An arginine in a loop of the target, the ubiquitin-like protease family profile domain-containing protein from Sipha flava, sat in the middle of this binding site, among other basic residues and several hydrophobic ones. The binder was a nanobody (VHH). Every structure and binding effect described here was predicted by computation, and none was measured.

Target sequence: MSFLPNRPLTSEDIINNVVKLKIRHFRGVFSRDSLPKKPLKIECAILNLDSFYGNGTHWVCYYRFKNKVIYFDSFGNLPPPIEVQKYFKGNNIIYNCSNFQKYNFYNCGHLCLEFLQRMNQ

Starting nanobody: QVQLVESGGGLVQAGGSLRLSCTASGRTSSLYAVAWFRQAPGKERDRVSAIRFDDDLKWYHDSVKGRFTISRDNAKNTVYLQMNSLKPEDTAVYYCAASDSGGFYLEEDYQYWGQGTQVTVSS

The predicted pose of the binder on its target:
Amino acid sequence: MSFLPNRPLTSEDIINNVVKLKIRHFRGVFSRDSLPKKPLKIECAILNLDSFYGNGTHWVCYYRFKNKVIYFDSFGNLPPPIEVQKYFKGNNIIYNCSNFQKYNFYNCGHLCLEFLQRMNQ
Amino acid sequence: QVQLVESGGGLVQAGGSLRLSCTASGRTSSLYAVAWFRQAPGKERDRVSAIRFDDDLKWYHDSVKGRFTISRDNAKNTVYLQMNSLKPEDTAVYYCAASDSGGFYLEEDYQYWGQGTQVTVSS
């Protein structure tokens, strides 16, 4: 069972819960401008996009399998940031249109962990 | 296909030292990380130390911090575990494991395993 705190998650919270939830292929926690040099054939990660609506930190995530990338943003209907697009150039990037997070909540990290756990199944 | 061969295990007195080696052969260019695991009789297998190749991030279990050091020699395709100040509770079979995917944090992320080398620490 995950012991997620009722607050915005830190990088340490995310990594601890990646282990508890057994999220495979997890490469790390990055900011939008600190992605690795190049993608691996299979990887997933959670990214910090800085403050979006005044809550400080907004977490998004991706899952890559071969040449397909699924990008998840709990706010929905937002394309990946340019840094993610450049990192995955030549890949087909799919992103969600549905909104999963209400405007006054800060559970984006929690939703990213849930998403990655589902993608591992 | 990747093959891993451990060496350097043995019997040592408490307070002594050993250096384990893990040499990789085959399609090693795709390897992302190497970890050392250990398993004592009747216990679950634990990750002892790991090294991630893209940024040389090193990880140590709390029970070995300050006593064990992981390092690698890229020219020899070899990862080392220097074990100092050994205690009887370090007695276990030590396994080298490697990952060729983006995973680093879970035992399930490691696809290639050596046969293990016995380390026995007497009091």

Residues were numbered sequentially along each chain, not by an antibody scheme. At the start, the target's Arg27 formed a salt bridge with Asp54 of CDR2, and its backbone hydrogen-bonded to Arg52 of the same loop. Tyr32 in CDR1 rested against target Leu40. In CDR3, Ser101 and Asp109 hydrogen-bonded to target His25, Glu108 paired with target Lys22, and Tyr105 and Leu106 supplied nonpolar packing.

## Design 1: S101G and D109G

With S101G and D109G, the nanobody was predicted to bind much more weakly than the starting design. Ser101 had hydrogen-bonded to target His25, and Asp109 to that residue's backbone. Glycine has no side chain for either job and may also have loosened CDR3. The variant had no reliable pose, and the two effects could not be separated.

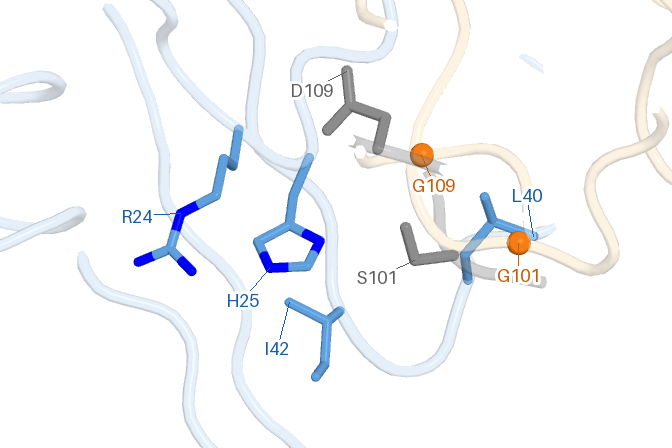
S101G and D109G beside target Arg24, His25, Leu40 and Ile42, with old side chains in gray, new ones in orange and target residues in blue. These views use one predicted model apiece and draw its polar contacts as dashes; the discussion ignores those that don't recur across predictions.

## Design 2: R52Q

R52Q, again on the starting design, was strongly disfavored by the calculation. Arg52 had hydrogen-bonded to the backbone of target Arg27, and the glutamine variant could not be placed with confidence. Glutamine can donate hydrogen bonds too, so arginine's reach or charge probably mattered.

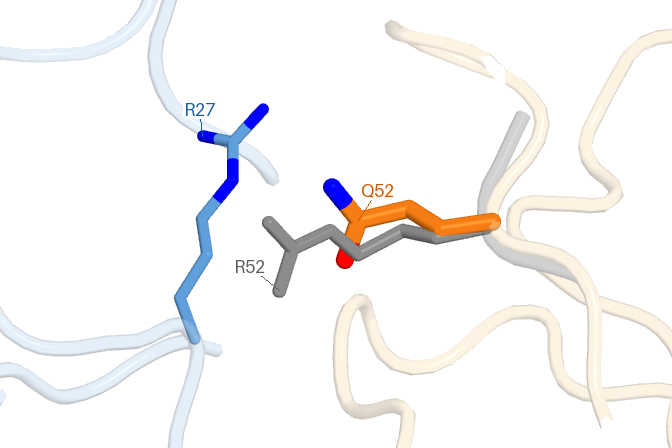
R52Q near target Arg27, with the variant laid onto the earlier design's pose.

## Design 3: D54E and G102I

Combining D54E with G102I made predicted binding far weaker, and no dependable complex emerged. Glutamate kept the charge that had paired Asp54 with target Arg27, but on a longer arm. Gly102 had only grazed the target around His25, Leu40 and Ile42, where a branched isoleucine may not have fitted. Either change could have been responsible.

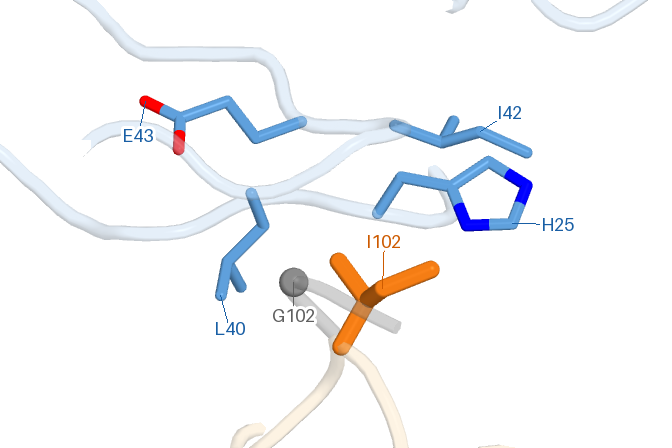
G102I with target His25, Leu40, Ile42 and Glu43.

## Design 4: K58T and S101E

The design carrying K58T and S101E was predicted to bind more tightly than the start. Glu101 hydrogen-bonded to target His25 as serine had, and position 58 in CDR2 made no lasting contact before or after, so the contacts did not explain the gain. Both changes made the nanobody more negative, which plausibly suited a site rich in lysine and arginine. Both were carried forward in what became the best design so far.

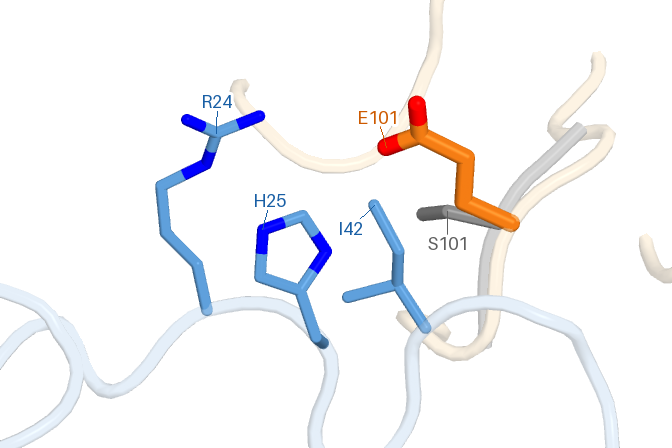
S101E with target Arg24, His25 and Ile42.

## Design 5: D54S and D109F

Added to design 4, D54S and D109F were predicted to be highly deleterious. They removed the carboxylates that had formed the salt bridge to target Arg27 and the hydrogen bond to the backbone of target His25. No trustworthy pose remained to inspect, but losing these polar contacts or crowding the site with a phenyl ring were both possible causes.

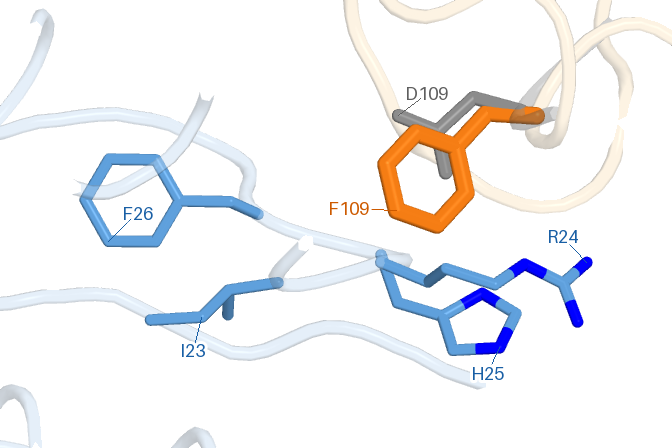
D109F laid onto the earlier design's pose, near target Ile23, Arg24, His25 and Phe26.

## Design 6: Y32E

Predicted binding was much stronger with Y32E than for design 4. There, Tyr32 had lain against target Arg27 and Leu40 and hydrogen-bonded to the arginine's backbone. Glu32 kept the Leu40 contact and formed a salt bridge with Arg27, suggesting that an opposite charge suited this arginine better than an aromatic ring did.

CDR2 gained contacts as well: Arg52 settled against target Phe30, while Asp54 met target Pro36 and used its backbone to hydrogen-bond to target Lys37. With K58T, S101E and Y32E, this became the best design so far.

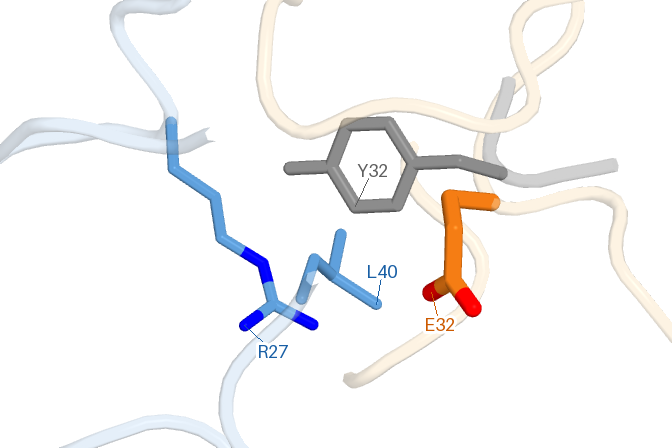
Y32E with target Arg27 and Leu40.

## Design 7: G103V and F104M

The calculation strongly disfavored G103V with F104M relative to design 6. Gly103 had just brushed target His25 and Phe26, whereas valine pressed on both and on Arg27. The main-chain hydrogen bond between binder Phe104 and target Phe26 disappeared, and methionine found no stable contact.

The nanobody shifted, gaining a salt bridge from its Lys65 to target Glu12 but losing the Glu32 contacts and the packing of Asp54 against target Pro36. Valine may have wedged the surfaces apart, though its effect was not isolated.

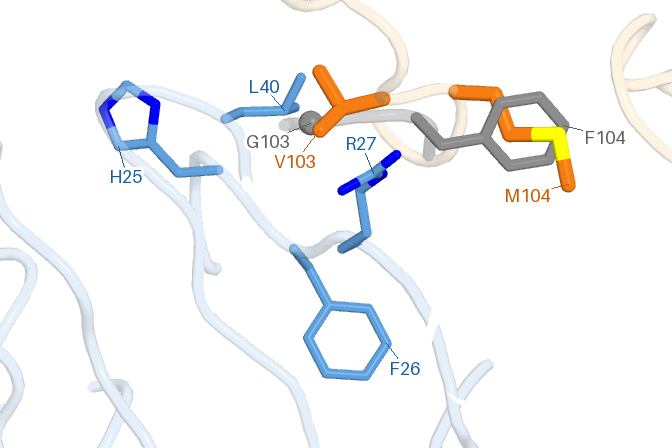
G103V and F104M with target His25, Phe26, Arg27 and Leu40.

## Design 8: R52N and L106Y

A variant with R52N and L106Y was predicted to bind far more weakly than the best design so far. Arg52 had engaged target Phe30 and the Arg27 backbone, while Leu106 had nestled among target Val19, Lys22, Ile23 and Arg24, where a helix gave way to a loop. Asparagine may have been too short or tyrosine too large, but no convincing pose was available to check.

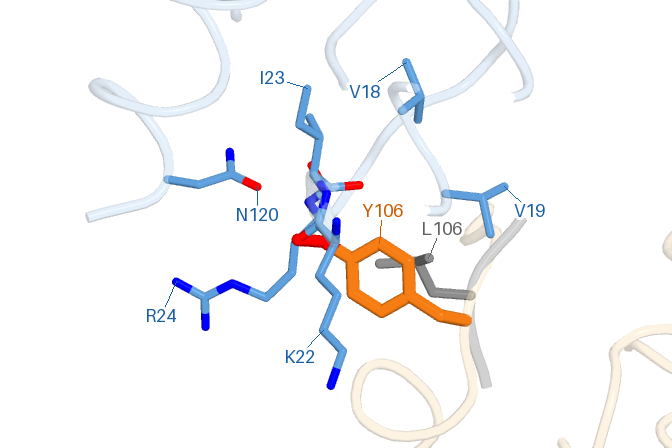
L106Y with target Val18, Val19, Lys22, Ile23, Arg24 and Asn120.

## Design 9: L106T

L106T alone was predicted to be strongly deleterious to design 6. Threonine touched target Val18 and Lys22 but gave up Val19, Ile23 and Arg24. The binder's Glu101 and Glu108 picked up contacts, while Glu32 lost target Arg27 and Leu40, and Arg52 lost target Phe30. The smaller, more polar side chain apparently filled leucine's place poorly, with effects across the interface.

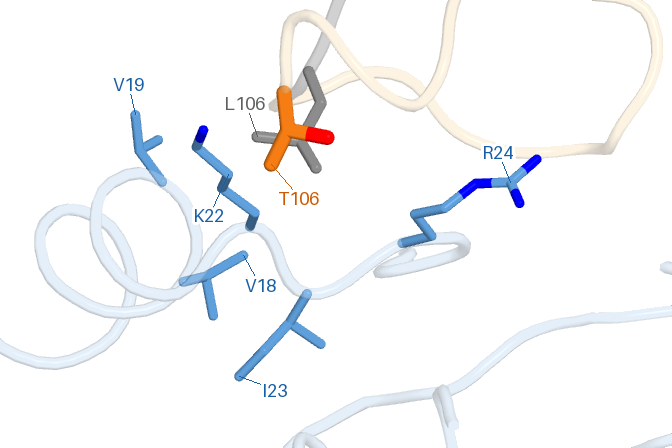
L106T with target Val18, Val19, Lys22, Ile23 and Arg24.

## Design 10: L106E

With L106E, predicted binding was much weaker than for design 6, and the nanobody had no well-defined placement. Target Lys22 and Arg24 might seem natural partners for an acid. However, leucine had also touched target Val19 and Ile23, and putting a charge against that nonpolar surface was probably costly.

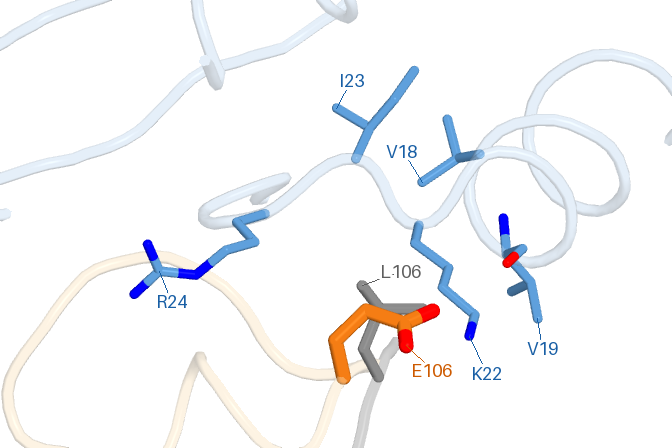
L106E with target Val18, Val19, Lys22, Ile23 and Arg24.

## Design 11: G103A

G103A was heavily disfavored by the calculation against the best design so far. Glycine had made only glancing contact with target His25 and Phe26, yet an added methyl group left no credible pose. Together with the valine variant, this suggested that the position needed either glycine's small size or a backbone shape that other residues adopt poorly.

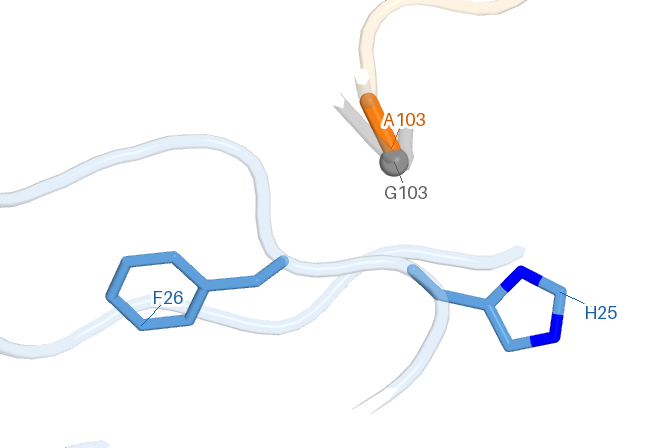
G103A with target His25 and Phe26.

## Design 12: A33V and F53L

Introducing A33V and F53L into design 6 gave far weaker predicted binding. Neither position touched the target consistently, before or after, but the binder's Asp54 lost its contact with target Pro36 and its backbone hydrogen bond to target Lys37. Direct contacts at the changed positions offered no explanation, although either residue might have supported the shape of CDR1 or CDR2.

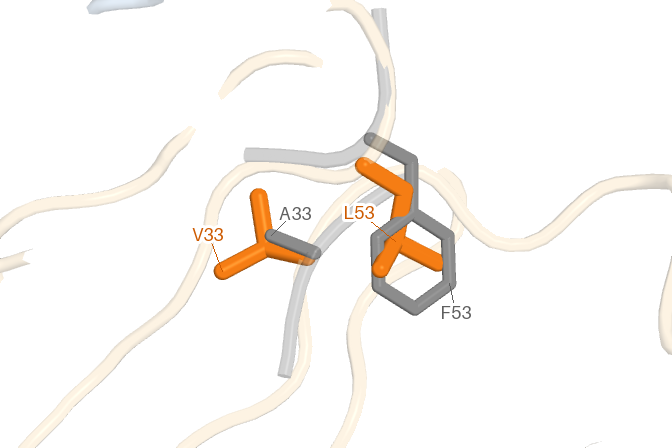
A33V and F53L, with no target residue close enough to be drawn.

## Design 13: L106F

The L106F variant was predicted to bind much more weakly than design 6. No reliable pose showed how the ring might replace leucine between target Val19 and Arg24. Since phenylalanine is also hydrophobic, size and shape seemed to matter here as well as nonpolar character.

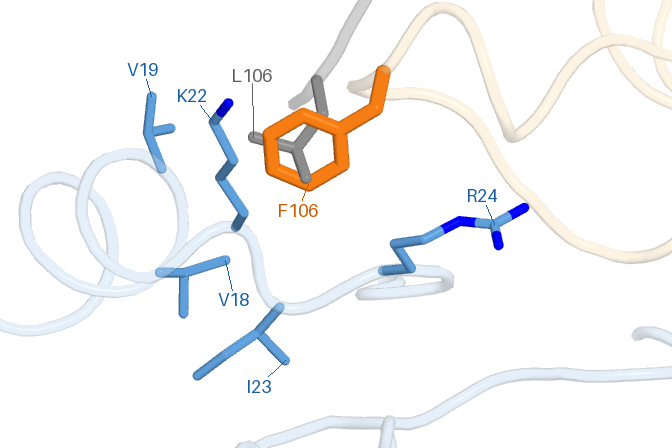
L106F with target Val18, Val19, Lys22, Ile23 and Arg24.

## Design 14: G102S and L106I

G102S with L106I was predicted to be deleterious, though less severely than the preceding changes. In design 6, Gly102 had formed main-chain hydrogen bonds with target Arg27 and Ile42. Serine bonded to target His25 and the Ile42 backbone and touched Leu40 and Glu43, but lost the Arg27 link. Ile106 kept leucine's partners except target Ile23.

The binder's Glu101 and Glu108 gained contacts with target Arg24, while Glu32 lost its partners and Arg52 left target Phe30. The new contacts apparently did not repay those lost, and neither change could be blamed alone.

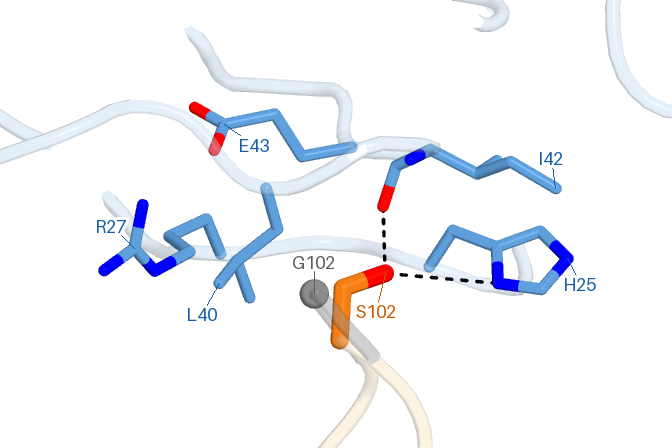
G102S with target His25, Arg27, Leu40, Ile42 and Glu43.

## Design 15: D54N and F104W

The calculation disfavored D54N with F104W compared with design 6. Asn54 still touched target Pro36 and bonded to the Lys37 backbone, but lacked aspartate's other contacts with that lysine. Trp104 hydrogen-bonded to the backbone of target Arg27, in place of phenylalanine's main-chain bond to target Phe26, and binder Glu101 gained a hydrogen bond to target His25. The cost may have come from the lost negative charge, the altered backbone pairing or both.

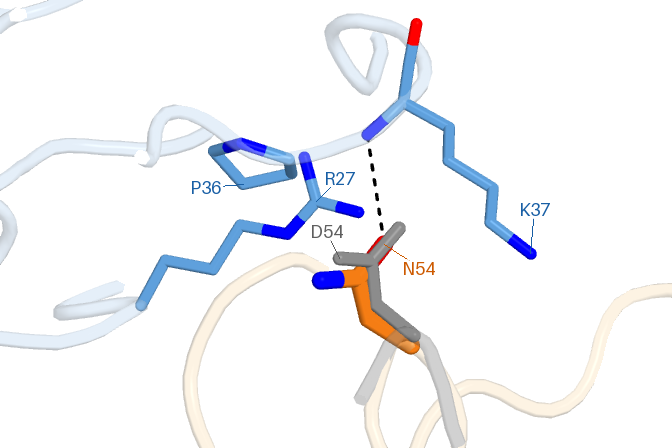
D54N with target Arg27, Pro36 and Lys37.

## The best design and what the target wanted

Design 6, carrying Y32E, K58T and S101E, was the best overall. It was predicted to bind much more tightly than the start, with moderate confidence in the modelled interface.

Final sequence: QVQLVESGGGLVQAGGSLRLSCTASGRTSSLEAVAWFRQAPGKERDRVSAIRFDDDLTWYHDSVKGRFTISRDNAKNTVYLQMNSLKPEDTAVYYCAASDEGGFYLEEDYQYWGQGTQVTVSS

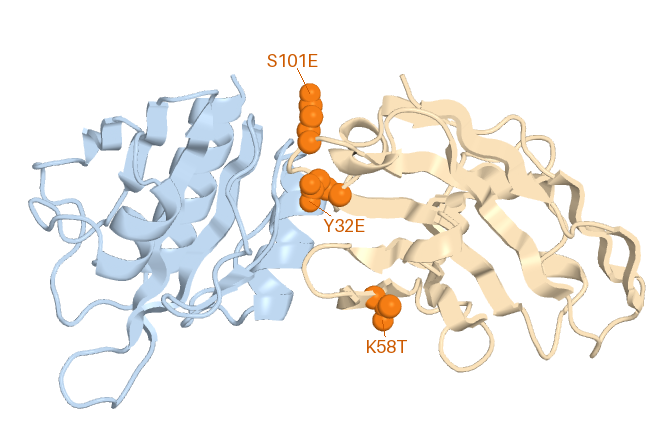
The whole final complex, with the target in pale blue, the binder in pale orange and side chains that differ from the start as orange spheres.

The predictions favored a binder that met this basic site with well-placed acids. The clearest case was Glu32 against target Arg27. Asp54 near target Lys37, Glu108 at Lys22 and Asp109 at the His25 backbone fitted the pattern, although none was tested alone, and Thr58 and Glu101 were favored as a pair. Charge was not the whole story, since arginine was preferred to glutamine at position 52, where it reached target Phe30 and the Arg27 backbone.

In CDR3, the predictions favored a close fit: glycines at 102 and 103, main-chain hydrogen bonds from Gly102 and Phe104, and leucine at 106 against the end of the target helix. Tyr105 lay against target Ile15, Phe26 and Gly28 but was never varied. The calculations argued against adding a side chain at 103, putting an aromatic, polar or charged residue at 106, removing interface acids, or assuming that Ala33 and Phe53 could be changed freely because they made no steady contact.